# Mutating a nanobody against a Salmonella PilN family protein

The target is a PilN family protein from Salmonella: MKLLLTAENGRTTALAANIPQLQQRQRQQQARLQRQAQRELTQAWQSILTDLANLLPEQAWLTSLNYQQETLELEGLARTFDALLTLETSLRHYVSFPLNRTGATRQDAQGRWQFHYQLTRSAARERAL

The starting nanobody, numbered sequentially like the target: QVKLEESGGGSVQAGGSLRLSCAASGHTSKYYYVGWFRQVPGKEREGVARILSADGSTWYADSVRDRFTISQDNAKNTVYLQMNSLKLEDTAIYYCTLTVGGRGFRESNALVWGQGTQVTVSS

Structure prediction before any mutation:
Amino acid sequence: MKLLLTAENGRTTALAANIPQLQQRQRQQQARLQRQAQRELTQAWQSILTDLANLLPEQAWLTSLNYQQETLELEGLARTFDALLTLETSLRHYVSFPLNRTGATRQDAQGRWQFHYQLTRSAARERAL
Amino acid sequence: QVKLEESGGGSVQAGGSLRLSCAASGHTSKYYYVGWFRQVPGKEREGVARILSADGSTWYADSVRDRFTISQDNAKNTVYLQMNSLKLEDTAIYYCTLTVGGRGFRESNALVWGQGTQVTVSS
């Protein structure tokens, strides 16, 4: 009777002690995965910004850039309509994030062309096996 | 998200001071210049000052050196331009910009632009 109560109590104590350790391991793994995801996001941003700096014609620039859920949204201005057309053409051939949708295009009070483009990450590396 | 929002512009008498702020929401890299360009009507945009986010190193145009100071608060993702001893020729629209690291601080290399804030210096 005494040995059985001691063994049962010891097992209950061991179970209670293991719950905090399992929770701590889960938190540590989540933190590790979150740090990896943050590094990958930072690298993606560096690549996106570098690519866009190379793709924009001289007379076009951005006022907002948002990246969520494999979708890149650009807002900006072009001084000339030719610059807007050049940009749109370049974005349609942007391998990593080809142009998916175009928003309405308007001139502002200063004659500049406002644009809003949506780019979606390409599935090109998964095509054709 | 990367978006630049300026504030702090306005009117001031010559010899006065203004502080411009540029909130860089979603700023994610330490290898970008955040800086200021200005445009006087009828003239090209000119670089005023920039700071490299990674190490805080600065550059100033000769026309503003010793009068303007650029600084950053990384906790707030904000860049400031303190403008002292303002002159009539400092009247312009001031634009906050982001330039990808490894490129020169020039208008054609500035990728992201704010909307601009007017600074008017009167006698």

Every structure and binding outcome here is computed rather than measured.

## Round 1: S108E

Ser108, in the binder's CDR3 loop, rests against the target's Glu58. Would ordering S108E give you a better binder than the starting design, our first baseline?

No, the prediction is a far worse one. The variant has no reliable docked position, plausibly because the longer, negative side chain crowds and repels Glu58.

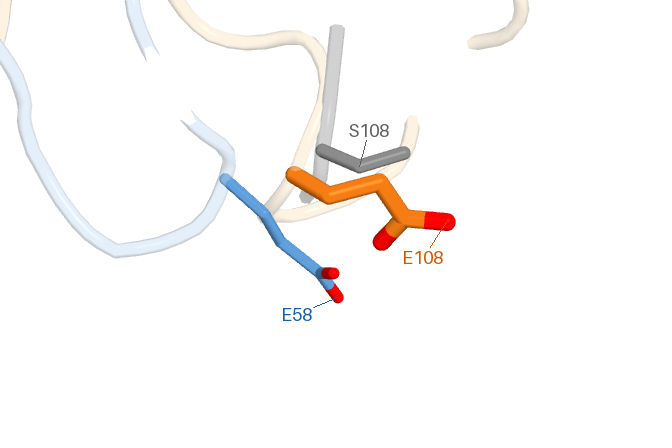
S108E beside target Glu58, with the old side chain gray, the new one orange and the target blue. Only one of the repeated predictions is pictured each time, with dashes for its possible hydrogen bonds; the text follows the consensus of the predictions, so the two can differ.

## Round 2: G104E

Gly104 in CDR3 makes no lasting target contact. If your budget covers only variants that improve binding, does G104E qualify?

It qualifies; predicted binding goes up, and G104E joins the baseline. Glu104 has no stable partner either, so contacts don't explain the gain. Replacing flexible glycine may restrain the loop.

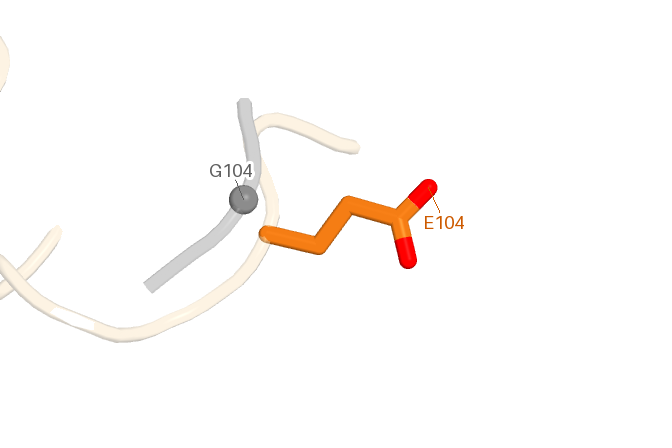
G104E, with no target residue near enough to draw.

## Round 3: L52S

The binder's Leu52, in CDR2, has no consistent contact with the target. Does L52S improve binding, or is it a liability?

It improves predicted binding, making G104E+L52S the baseline. Ser52 adds no contact, and binder Gln1 loses its hydrogen bond to target Ser64. Any benefit of the smaller, polar side chain is presumably indirect.

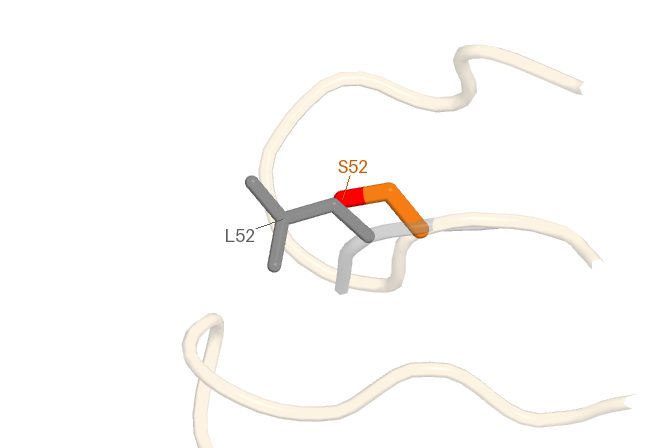
L52S, with no target residue within drawing range.

## Round 4: G56D

Gly56, also in CDR2, has no regular partner on the target. Would G56D bind better or worse than the baseline?

Neither; it is predicted to bind about the same and is not kept. Asp56 doesn't engage the target either, which may be why its charge matters little.

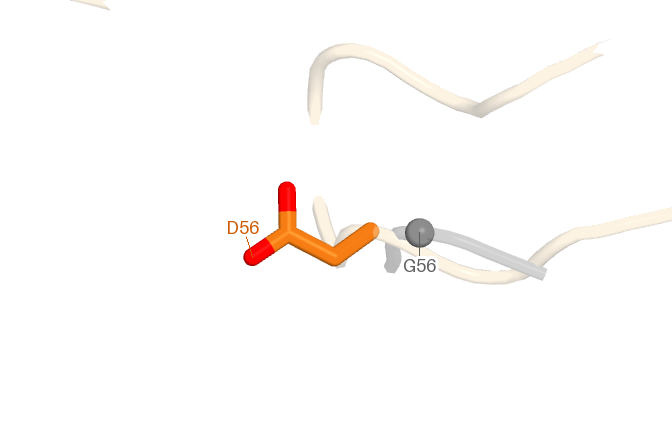
G56D, with no target residue close enough to show.

## Round 5: V112L

Val112 in CDR3 lies against target Leu62 and Thr63. Would ordering V112L get you a better binder?

No, an equivalent one is predicted, so valine stays. Leucine keeps those contacts and reaches Ser64 along the same target strand. There seems to be room for an extra carbon, but no reward for it.

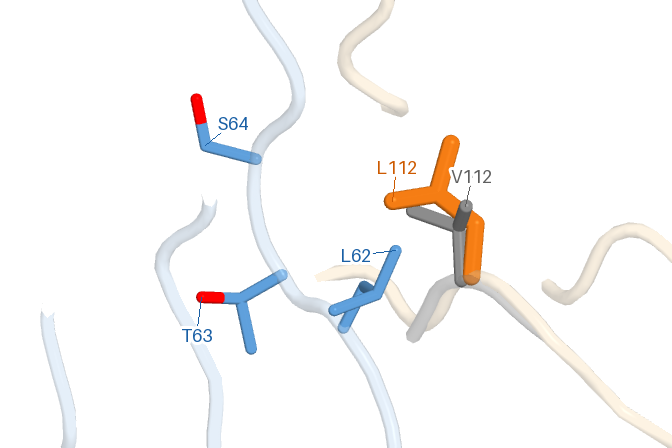
V112L with target Leu62, Thr63 and Ser64.

## Round 6: R103Y

Arg103 in CDR3 touches target Ala53 and hydrogen-bonds to Asn54. Does R103Y earn a place in a budget reserved for improvements?

It doesn't; computed binding goes down. Tyr103 makes the same contacts, so they leave the loss unexplained. Arginine's charge or flexibility may suit this spot better than a rigid, neutral ring.

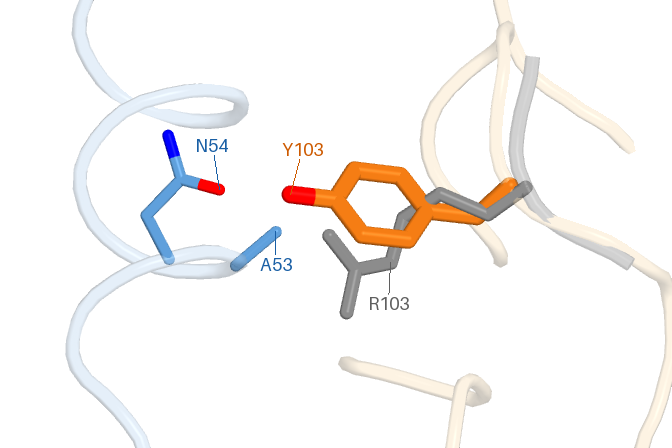
R103Y with target Ala53 and Asn54.

## Round 7: E107S

Glu107 in CDR3 forms a salt bridge with target Arg79. Is E107S a help to binding or a liability?

Neither; it is neutral in the prediction, and the baseline stands. Ser107 loses the bridge and finds no replacement. Exposed charge pairs often contribute little because water competes for both partners, which may apply here.

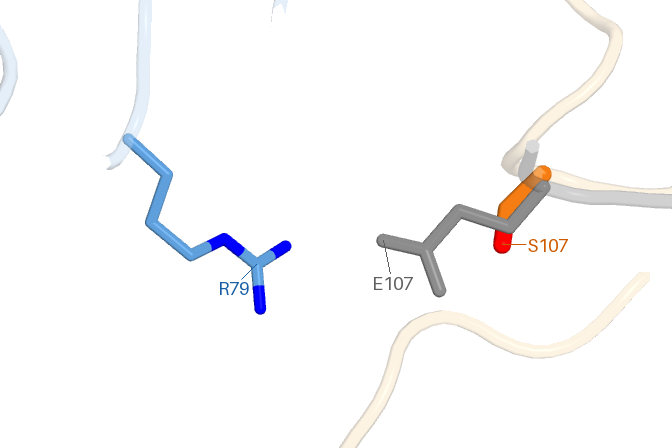
E107S with target Arg79.

## Round 8: E107G

E107G removes the binder side chain that pairs with target Arg79 altogether. Would this variant bind better or worse than the baseline?

About the same, as modelled, so Glu107 remains. Gly107 makes no lasting contact, while binder Glu44 now pairs with Arg79. That could compensate, but serine was tolerated without it, suggesting that the original bridge is dispensable.

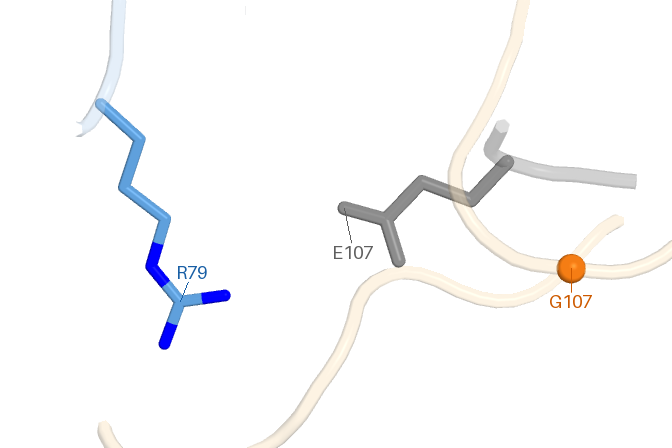
E107G with target Arg79.

## Round 9: Y32F

Tyr32 in CDR1 leans on target Leu49, and Y32F removes only its hydroxyl. Would ordering it give you a better binder?

No, a worse one is expected. Phe32 still meets Leu49, but binder Val100 no longer does. The more hydrophobic ring may settle in a way that disturbs Val100's packing.

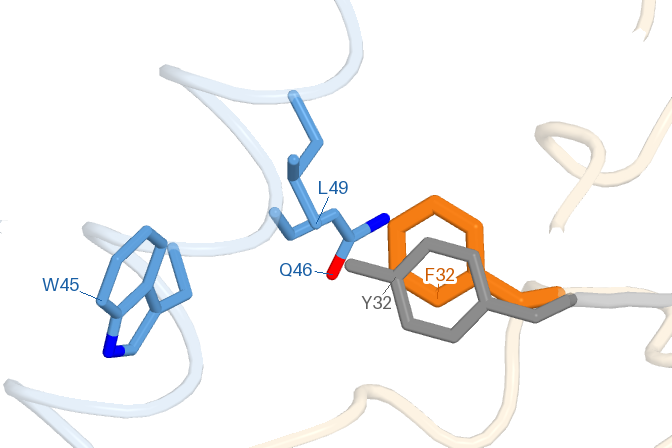
Y32F with target Trp45, Gln46 and Leu49.

## Round 10: L111F

Leu111 in CDR3 nestles among target Leu49, Leu52, Ala53, Leu56 and Leu62, and shares a backbone hydrogen bond with Leu62. If you can pay only for gains, does L111F qualify?

It doesn't; predicted binding drops sharply. No dependable bound arrangement emerges. Phenylalanine is also hydrophobic, but its broad, flat ring probably fits this pocket poorly.

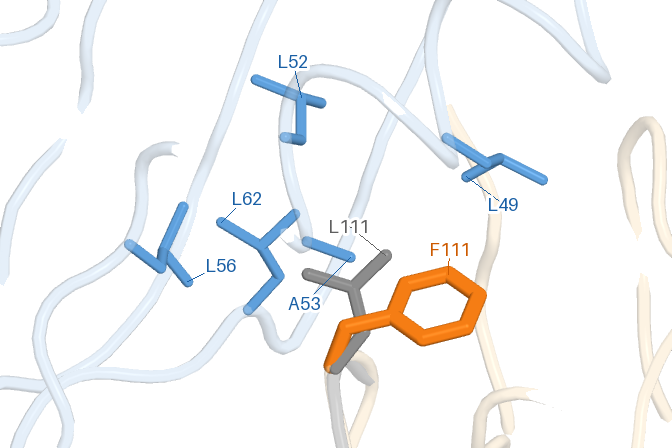
L111F laid onto the earlier design's pose, with target Leu49, Leu52, Ala53, Leu56 and Leu62.

## Round 11: S29N

Ser29 in CDR1 hydrogen-bonds to target Gln46. Does S29N strengthen binding or undermine it?

Neither; the computed effect is neutral, and serine stays. Asn29 touches Gln46 without the hydrogen bond, suggesting that the bond is minor or that the new packing makes up for it.

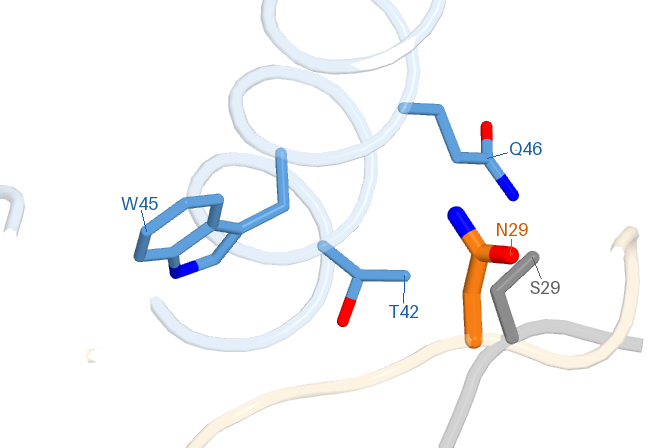
S29N with target Thr42, Trp45 and Gln46.

## Round 12: L111G

L111G strips away the binder side chain lodged among target Leu49, Leu52, Ala53, Leu56 and Leu62. Would it bind better or worse than the baseline?

Far worse, by prediction, and the nanobody cannot be placed with any certainty. Glycine likely leaves the hydrophobic pocket empty and loosens the backbone that pairs with Leu62.

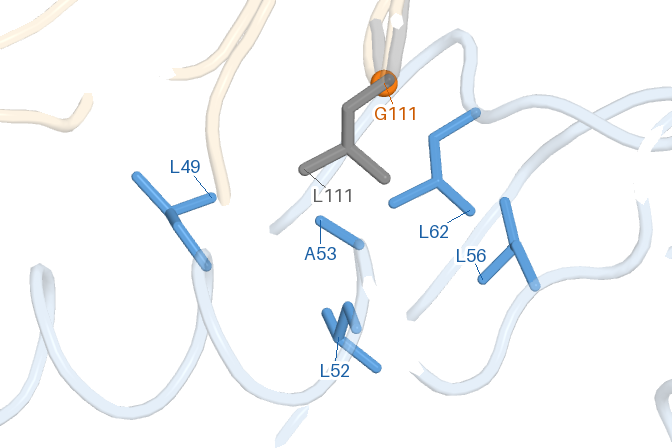
L111G laid onto the earlier pose, with target Leu49, Leu52, Ala53, Leu56 and Leu62.

## Round 13: R106Y

Arg106 in CDR3 has no persistent target contact. Would an order for R106Y bring you a better binder?

No, a much worse one is predicted. Tyr106 has no steady partner either, and binder Arg103 loses its contact with target Ala53. That hardly explains so large a drop, but hints that Arg106 supports the loop's shape.

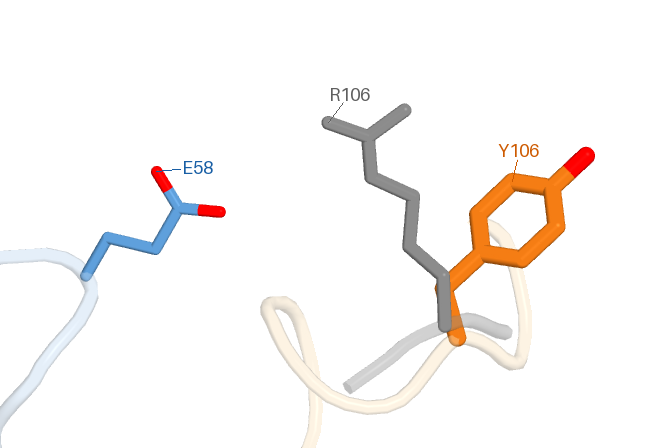
R106Y with target Glu58.

## Round 14: L111W

L111W puts the largest side chain where binder Leu111 meets target Leu49, Leu62 and their hydrophobic neighbours. Does it qualify for an improvements-only budget?

It doesn't; modelled binding falls steeply, with no trustworthy complex to inspect. Tryptophan probably overfills the pocket. Taken with phenylalanine and glycine, it suggests that size and shape matter here alongside hydrophobicity.

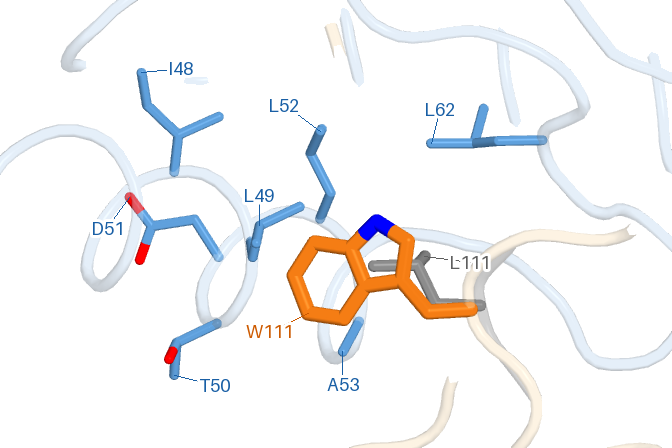
L111W laid onto the earlier pose, with target residues including Leu49, Leu52, Ala53 and Leu62.

## Round 15: V112W

The binder's Val112 sits along target Leu62 and Thr63. Does V112W improve binding, or is it a liability?

It's a severe predicted liability, leaving the binding position uncertain. Since leucine was tolerated, the likely problem is bulk: tryptophan may pry apart the paired binder and target backbones.

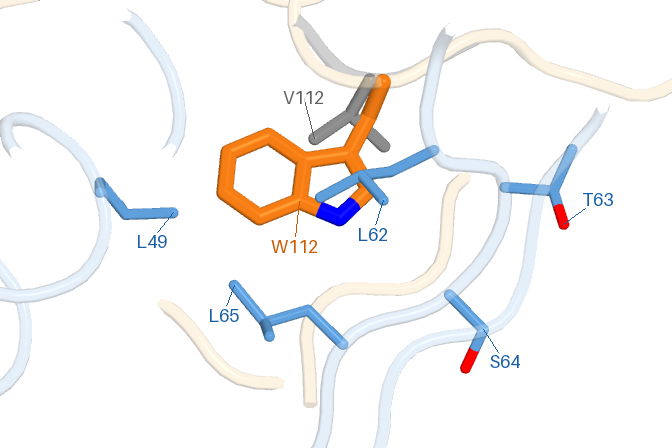
V112W laid onto the earlier pose, with target Leu49 and Leu62 through Leu65.

## Round 16: Y31R

Tyr31 in CDR1 rests on target Gln46. Would Y31R bind more or less strongly than the baseline?

Neither; expected binding is about the same, and tyrosine is retained. Arg31 only grazes Gln46, so close packing here appears to contribute little.

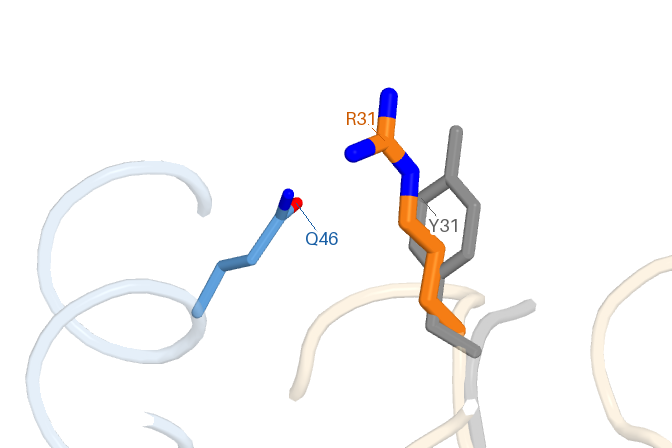
Y31R with target Gln46.

## Round 17: Y32V

Y32V swaps the binder ring that contacts target Leu49 for a small, branched side chain. Would ordering it give you a better binder than you have now?

Yes, a better one is predicted, and Y32V joins the baseline. Val32 only brushes Leu49, so its direct contact doesn't explain the gain. Given that phenylalanine hurt, removing the ring may give neighbours such as binder Val100 room to settle.

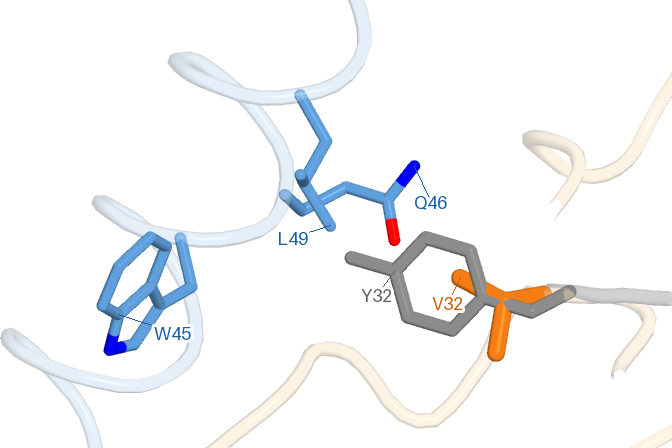
Y32V with target Trp45, Gln46 and Leu49.

## Round 18: E104G

Glu104 in CDR3 still lacks a stable target contact, and E104G restores the original glycine. With money only for stronger binders, should you include it?

No; predicted binding goes down, so glutamate stays. Gly104 has no regular partner either. This agrees with round 2 and points to an indirect benefit of glutamate, perhaps through loop stiffness or overall charge.

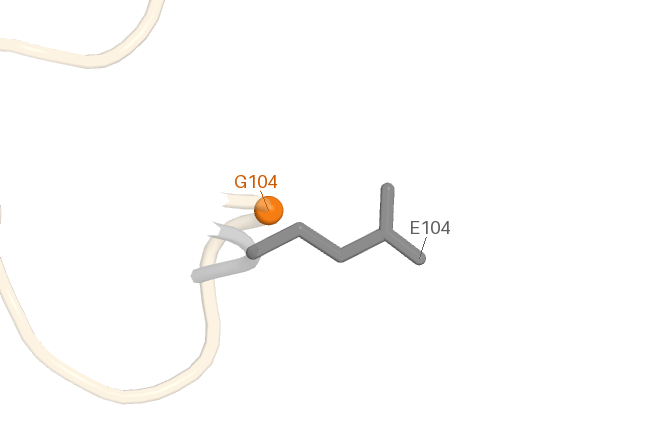
E104G, with no target residue near enough to draw.

## The resulting design: Y32V+L52S+G104E

The best design carries Y32V+L52S+G104E. It is predicted to bind far better than the start, with a confidently modelled interface.

Its sequence is: QVKLEESGGGSVQAGGSLRLSCAASGHTSKYVYVGWFRQVPGKEREGVARISSADGSTWYADSVRDRFTISQDNAKNTVYLQMNSLKLEDTAIYYCTLTVGGREFRESNALVWGQGTQVTVSS

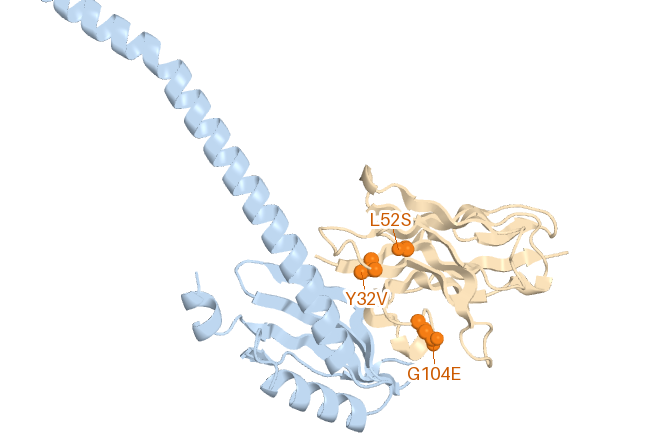
The whole final complex, with the target pale blue, the binder pale orange and the Y32V+L52S+G104E side chains as orange spheres.

## What this target wants from a binder

The predictions favor leucine at binder position 111, seated between the target helix bearing Leu49 and Leu52 and the strand bearing Leu62. Binder Leu111 and Trp113 form backbone hydrogen bonds with that Leu62, and the Trp113 ring meets target Trp61. Between them, position 112 suits a modest aliphatic side chain, valine or leucine.

Around this core, the predictions favor arginine over tyrosine at binder position 103, facing target Ala53 and Asn54, and small, neutral serine at 108, facing target Glu58. Binder Val2 touches target Trp45 and pairs with the Leu65 backbone, while binder Val100 covers target Leu49 and Thr50. Like Trp113, these valines were never varied, so their preferences remain untested.

The predicted gains come from binder positions with little or no direct contact: valine at 32, serine at 52 and glutamate at 104. Positions 29, 31, 56 and 107 tolerate the substitutions tried without benefiting.

On the binder, the predictions argue against glycine or large aromatics at 111, tryptophan at 112, glutamate at 108, phenylalanine at 32 and tyrosine at 103 or 106. They favor keeping Arg106, even though it has no steady hold on the target.